Designing a small helical binder for a bacterial GatB/YqeY domain

The site on this bacterial GatB/YqeY domain-containing protein poses a problem of mixed chemistry. Acidic and basic side chains lie close together on a mostly helical surface, with a few nonpolar ones among them, so a group that suits one neighbor may sit badly with the next. Nothing here is measured in a lab: every structure and outcome is computed.

Target sequence: MSSAQGAFLDRISEDLKSAMKARDKPRLDTLRMVKTALKNEEIELGPLDDDRAVKVLVRLCKQRRDSIEQFGAAGREDLASIERRELAIIEEYLPSEPDEAEIRGSIERAVAQTGASSARQMGEVMKRVMAGFAGRPVDGKRVSQLVRERLSG

Starting binder, a 92-residue miniprotein: MSEEERIEAEADAVRAKIRRFLREELGEDGAELAREIAEYFYTRPQLLDDPEVLALAIKILFRRHHGDIPDRLLAEVKELVKEFARVVRRLL

Backbone model:
Amino acid sequence: MSSAQGAFLDRISEDLKSAMKARDKPRLDTLRMVKTALKNEEIELGPLDDDRAVKVLVRLCKQRRDSIEQFGAAGREDLASIERRELAIIEEYLPSEPDEAEIRGSIERAVAQTGASSARQMGEVMKRVMAGFAGRPVDGKRVSQLVRERLSG
Amino acid sequence: MSEEERIEAEADAVRAKIRRFLREELGEDGAELAREIAEYFYTRPQLLDDPEVLALAIKILFRRHHGDIPDRLLAEVKELVKEFARVVRRLL
Repeated sequence: MSSAQGAFLDRISEDLKSAMKARDKPRLDTLRMVKTALKNEEIELGPLDDDRAVKVLVRLCKQRRDSIEQFGAAGREDLASIERRELAIIEEYLPSEPDEAEIRGSIERAVAQTGASSARQMGEVMKRVMAGFAGRPVDGKRVSQLVRERLSG
Repeated sequence: MSEEERIEAEADAVRAKIRRFLREELGEDGAELAREIAEYFYTRPQLLDDPEVLALAIKILFRRHHGDIPDRLLAEVKELVKEFARVVRRLL
């Protein structure tokens, strides 16, 4: 087992032990779910890297946000609050999302490196920008919108 | 093998059962849905105590992939989720 490629799972396992010792049941339950989701991803698609681990966590967060909305709409704020708590715990493990200035800066660097001047070259620019944000939670649709804006003008 | 490891192996077996069922019904989109179902209910076995809440949660997850869940499929998924959560409850 590659410990370097499984470093995120090791961190989750250590934090599971800490939550157990602190008798922090909400945190323990959430981290068990995260560990299971990461192991399932590893079983399905092979060894994890940081980018795939972050994508799993982003997916888990999206699920919680949807559940918060749906339970709220059903008048079940008690259930929505459980989802909010889990969301907050999972978000502790995400690297910070790049802000718009960081994204635009990366786009300018990619444009300079590729010489891109039109939307036809969007794929080449996107590839470089997304590679520069590997391992960070970034919305590819938002990035593509900003790249398109930059190249369309 | 520790008791926790034994229970996790049972949970994996039920997860595989959900995956096989949904793959047969919905193809690869069903296999992805099965993953989300198992992940969602892993920390929420208490949702089994209220059939309306259980149904709501399953509908939420299904709608992400396929729109409204047919009643026949909802009934089958509910039974599989109950089996999964019964096993998982022993870890919590």

Each candidate is built on the baseline, the best design so far, and compared with it.

The first candidate changes arginine 44 to phenylalanine and scores far below the baseline. From the loop after binder helix 2, Arg44 forms salt bridges with target Glu83 and Glu86, despite the nearby target Arg64. With phenylalanine, the model cannot place the binder reliably, which suggests that this acidic spot needs a charged partner.

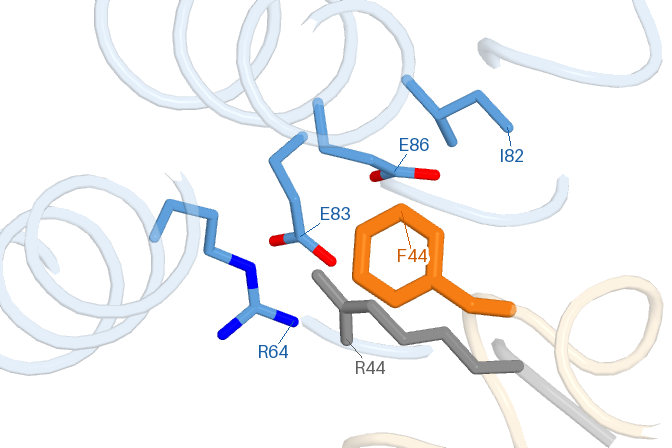
Arginine 44 to phenylalanine near target Arg64, Glu83 and Glu86, with the old side chain gray, the new one orange and target residues blue. These views use one predicted model apiece and draw its polar contacts as dashes; the text goes by what most predictions agree on, which may be fewer bonds.

Changing arginine 19 to tryptophan, in helix 1, is predicted to be harmless. The salt bridge to target Glu44 disappears and the indole finds no lasting partner, so this ion pair seems dispensable. The baseline stays.

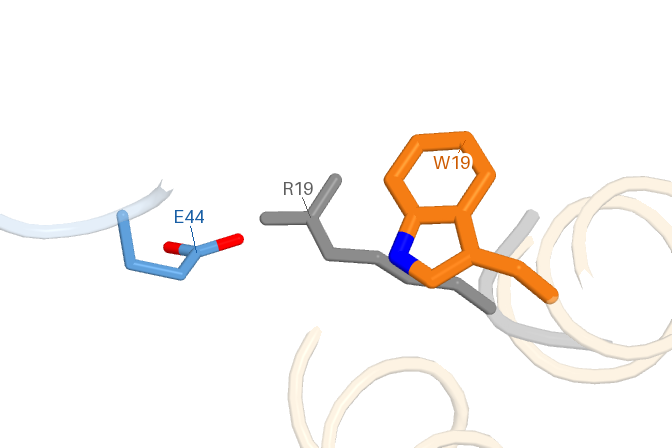
Arginine 19 to tryptophan, with target Glu44.

Valine 53 to alanine, in helix 4, is predicted to improve binding. Both side chains rest against target Leu79, so no new contact explains the gain. Perhaps the smaller one lets the helix settle more comfortably. This becomes the baseline.

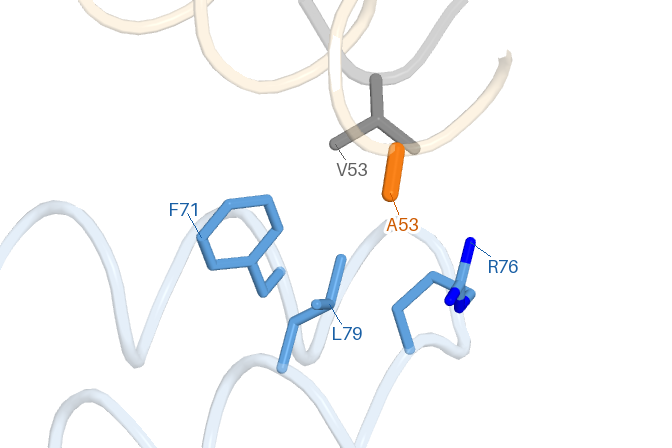
Valine 53 to alanine, with target Phe71, Arg76 and Leu79.

The next candidate combines threonine 43 to valine, leucine 47 to phenylalanine and alanine 85 to leucine, and it scores above the baseline. In the loop, Val43 keeps threonine's contact with target Asp29 but not with Met33. In helix 3, Phe47 lies against target Leu79, which leucine only grazed, while Leu85 in helix 5 makes no lasting contact. Binder Leu56 also reaches target Ala74. Better nonpolar packing is a plausible reason, though no edit can be credited alone. All three are carried forward.

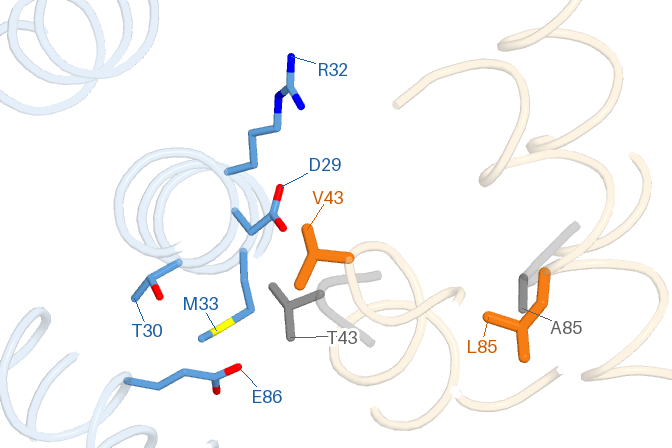
Threonine 43 to valine and alanine 85 to leucine, with target Asp29, Arg32 and Met33.

Tyrosine 40 to arginine, in helix 2, is predicted to impair binding severely. The tyrosine lies against target Glu83 and hydrogen bonds to it. Arginine might seem a natural partner for that acid, but it instead hydrogen bonds to target Ser67 and the Gln63 backbone, bringing its charge near target Arg64. Binder Arg63 and Arg64 lose hydrogen bonds too. New salt bridges from helix 1 evidently do not compensate.

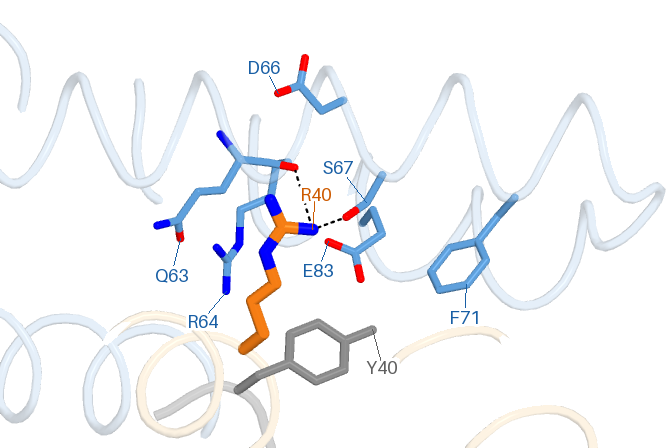
Tyrosine 40 to arginine, with target Gln63, Arg64, Ser67 and Glu83.

Glutamate 4 to alanine scores level with the baseline and is not kept. Neither side chain engages the target from this spot near the start of helix 1.

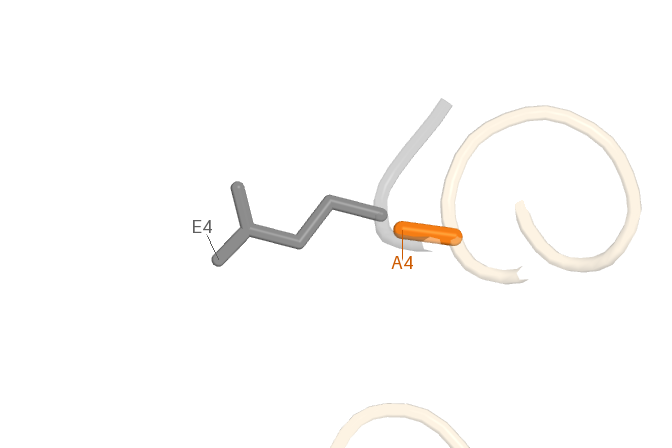
Glutamate 4 to alanine, with no target residue close enough to draw.

Leucine 61 to methionine, in helix 4, is predicted to boost binding. Neither residue holds a contact with the target, but binder Glu36 now meets target Gln63, and binder Arg64 settles against target Asp66. The effect is presumably indirect, perhaps a shift in how the binder's helices fit together. Met61 joins the baseline.

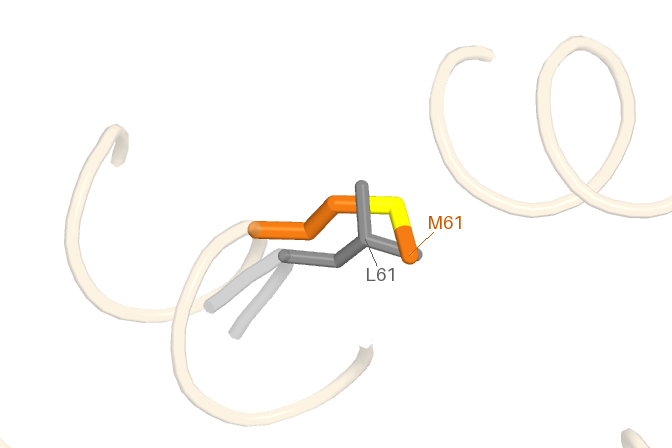
Leucine 61 to methionine, with no target residue close enough to draw.

Together, glutamate 25 to arginine, leucine 73 to methionine and leucine 92 to phenylalanine leave predicted binding about where it was. Positions 25 and 73, in helices 1 and 5, stay out of the interface. The C-terminal Phe92 leans on target Arg32, which leucine only brushed, but the set brings no net benefit and is dropped.

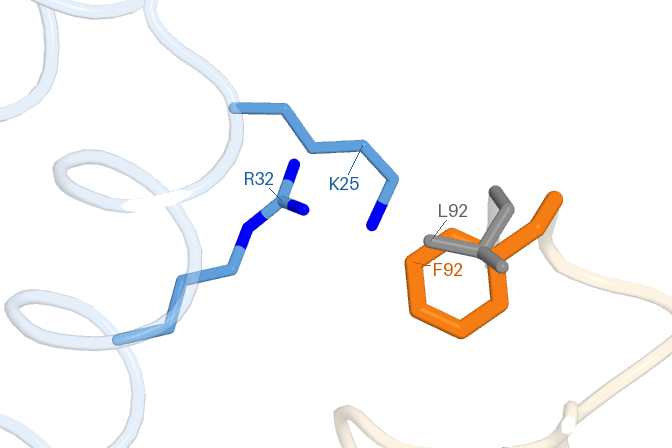
Leucine 92 to phenylalanine, with target Lys25 and Arg32.

A candidate carrying aspartate 50 to leucine, alanine 53 to threonine and alanine 57 to leucine scores below the baseline. Loop residue Asp50 gives up its salt bridge with target Arg76. In helix 4, Thr53 and Leu57 press on target Leu79 and Phe71, which the alanines only skim in this baseline. Meanwhile binder Tyr40 loses its packing against target Glu83, and binder Leu56 leaves target Ala74. The missing charge, the added bulk or both could be responsible.

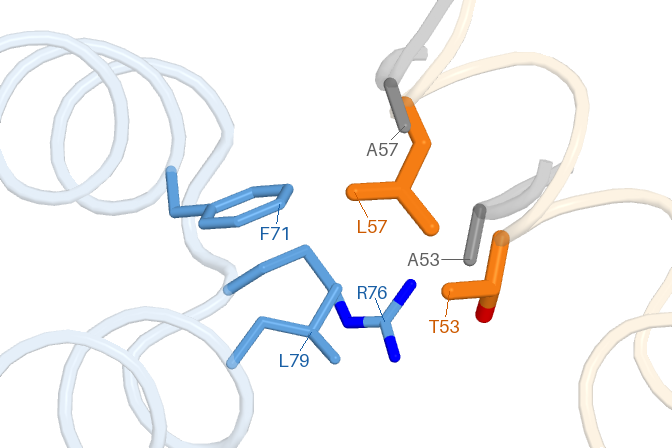
Alanine 53 to threonine and alanine 57 to leucine, with target Phe71, Arg76 and Leu79.

Valine 43 to isoleucine is predicted to be harmless. Either branched side chain sits against target Asp29, and binder Arg64 eases away from target Asp66 at no evident cost. The extra carbon seems to add nothing, and valine stays.

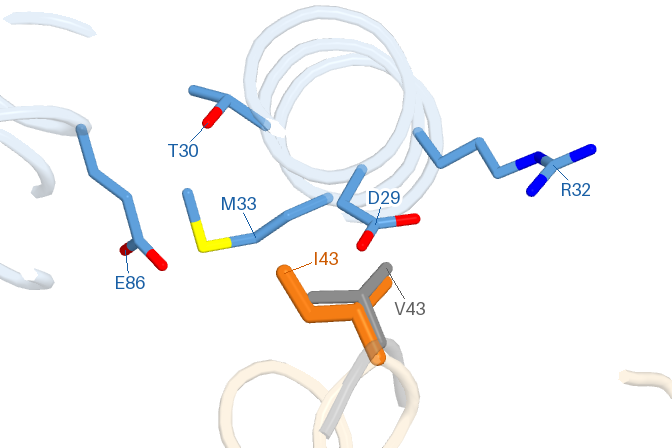
Valine 43 to isoleucine, with target Asp29, Met33 and Glu86.

Valine 43 to alanine, arginine 44 to aspartate and arginine 63 to threonine are jointly predicted to diminish binding sharply. Ala43 still touches target Asp29 and adds Met33. Asp44 pairs with target Arg64, but it faces target Glu83 and Glu86 with like charge, and the salt bridge to Glu86 is gone. In helix 4, Thr63 loses arginine's hydrogen bond to target Gln70. The charge reversal is a likely culprit, given the phenylalanine result at position 44, though it is not isolated here.

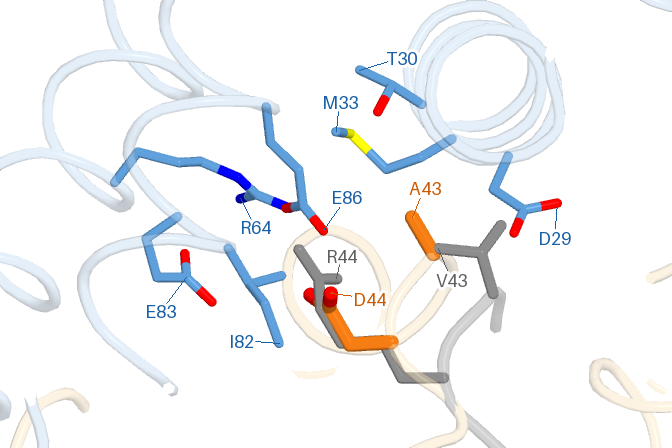
Arginine 44 to aspartate and valine 43 to alanine, with target Asp29, Met33, Arg64, Glu83 and Glu86.

With isoleucine 60 to serine, in helix 4, the design scores far below the baseline. Isoleucine covers target Gln70 and Phe71, whereas serine reaches only Gln70. Binder Phe47 picks up a contact with that aromatic ring, but binder Glu36 and Arg64 both let go of target Gln63. A nonpolar side chain against Phe71 probably holds this part of the interface in register.

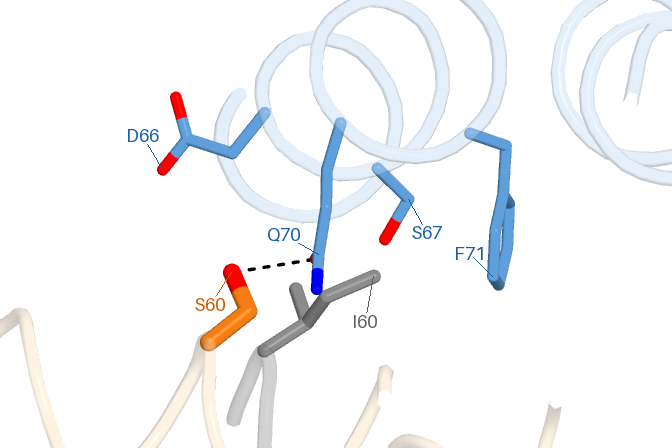
Isoleucine 60 to serine, with target Gln70 and Phe71.

Tyrosine 42 to tryptophan, in helix 2, makes no real difference to predicted binding and is left behind. Both rings only graze target Thr36, so the larger one finds nothing more to cover.

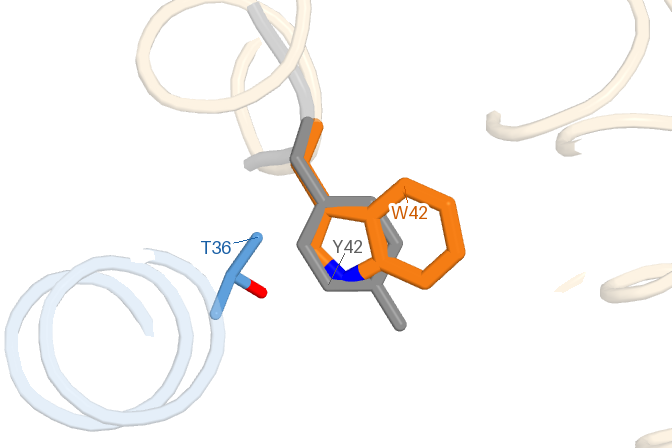
Tyrosine 42 to tryptophan, with target Thr36.

Combining arginine 35 to glutamine, aspartate 50 to tyrosine and alanine 53 to tyrosine is predicted to be very harmful. In helix 2, Arg35 lies along target Asn40 and forms a salt bridge with Glu41. Glutamine removes a like-charge approach to target Arg59, but hardly reaches the surface. Tyr50 abandons target Arg76, although Tyr53 hydrogen bonds to that arginine and contacts it and Leu79. Lost ion pairs and crowding at position 53 are both plausible causes.

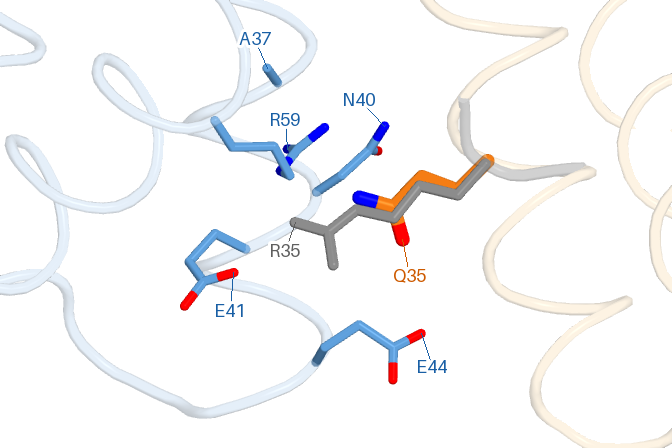
Arginine 35 to glutamine, with target Asn40, Glu41 and Arg59.

The candidate with valine 43 to alanine, alanine 53 to leucine and arginine 64 to glutamine scores far below the baseline. No dependable bound arrangement emerges, so only the old contacts can guide us. From helix 4, binder Arg64 forms a salt bridge with target Asp66 and hydrogen bonds to Ser67 and the Gln63 backbone. The shorter, neutral glutamine is unlikely to reproduce that network, but the smaller residue by target Asp29 and the larger one by Leu79 may also contribute.

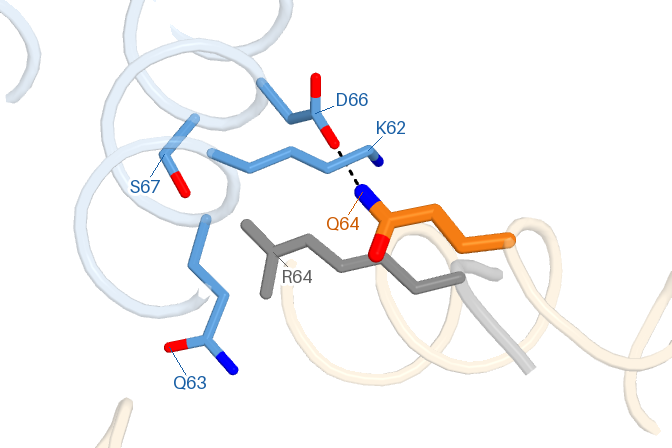
Arginine 64 to glutamine, with target Gln63, Asp66 and Ser67.

Glutamate 36 to arginine, in helix 2, is predicted to be harmless. The side chain moves from target Gln63 to lie against Arg59, despite their like charges. Binder Glu39 and Tyr42 gain packing, while binder Leu56 leaves target Ala74 and binder Arg64 loses its hydrogen bond to the target backbone. These shifts may cancel, and the baseline keeps glutamate.

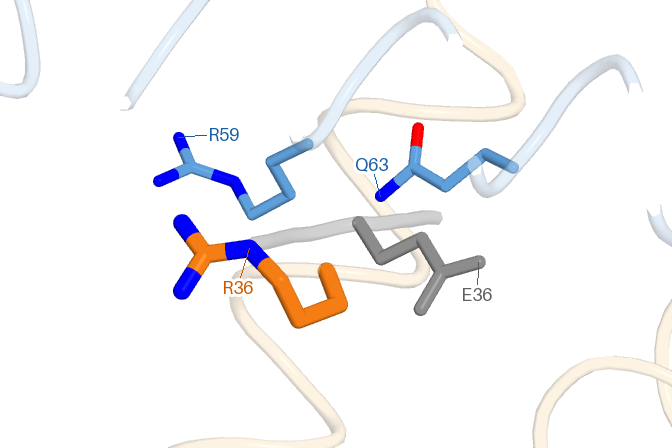
Glutamate 36 to arginine, with target Arg59 and Gln63.

Tyrosine 42 to asparagine scores about the same as the baseline, which is retained. Like tyrosine and tryptophan, the small amide only brushes target Thr36, suggesting that this position contributes little.

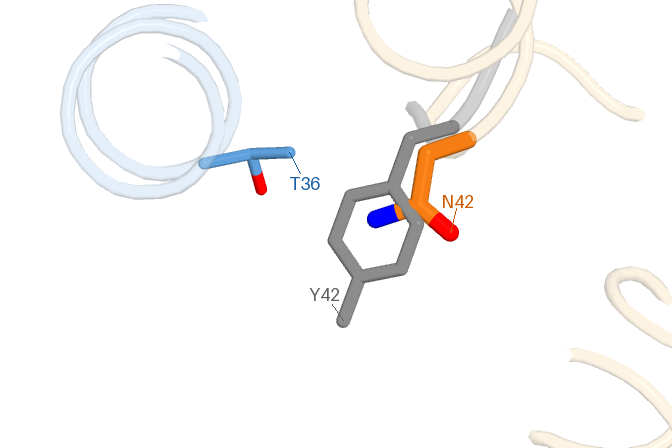
Tyrosine 42 to asparagine, with target Thr36.

Valine 43 to threonine, phenylalanine 47 to leucine and alanine 53 to valine together are predicted to impair binding. All three restore starting residues. Thr43 regains target Met33 and Val53 rests on target Leu79, but Leu47 loses the light touch that phenylalanine has on Leu79 in this baseline. The salt bridge from binder Asp50 to target Arg76 goes, as does the contact of binder Leu56 with target Ala74. This agrees with the earlier gains, without showing which reversal matters most.

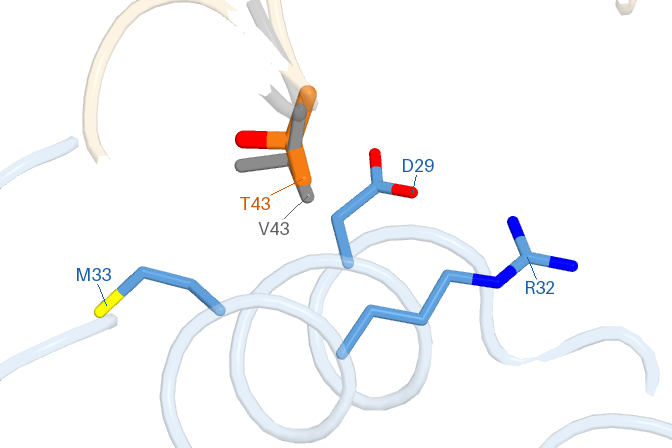
Valine 43 to threonine, with target Asp29, Arg32 and Met33.

The best design overall is therefore the one completed by leucine 61 to methionine, which also carries Val43, Phe47, Ala53 and Leu85. It scores far above the start, and its interface is predicted with confidence.

Final sequence: MSEEERIEAEADAVRAKIRRFLREELGEDGAELAREIAEYFYVRPQFLDDPEALALAIKIMFRRHHGDIPDRLLAEVKELVKEFLRVVRRLL

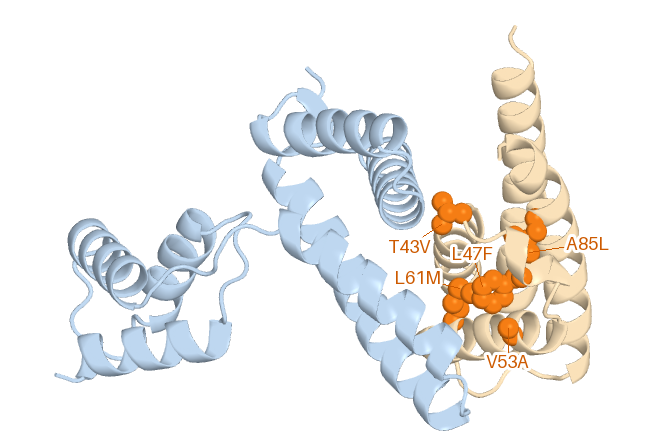
The final complex, with the target pale blue, the binder pale orange and side chains that differ from the start as orange spheres.

For this target, the predictions favor a nonpolar patch supported by well-placed polar groups. The clearest preferences, each tested by a single edit, are binder Ile60 against target Phe71, Tyr40 hydrogen bonded to target Glu83, and Arg44 paired with target Glu86. Binder Leu56 extends the patch over target Phe71 and Ala74. Binder Arg35, Asp50, Arg63 and Arg64 look worth keeping for target Glu41, Arg76, Gln70 and Asp66 respectively, though they were changed only in combinations. The salt bridge from binder Glu39 to target Arg59 persists but is untested.

The predictions also favor alanine at binder position 53, methionine at 61, and valine or isoleucine at 43 in the company of Phe47 and Leu85. Positions 4, 19, 36 and 42 tolerate the edits tried. They argue against phenylalanine or an acid at 44, arginine at 40, a small polar residue at 60, and added bulk at 53, even where that bulk makes new contacts.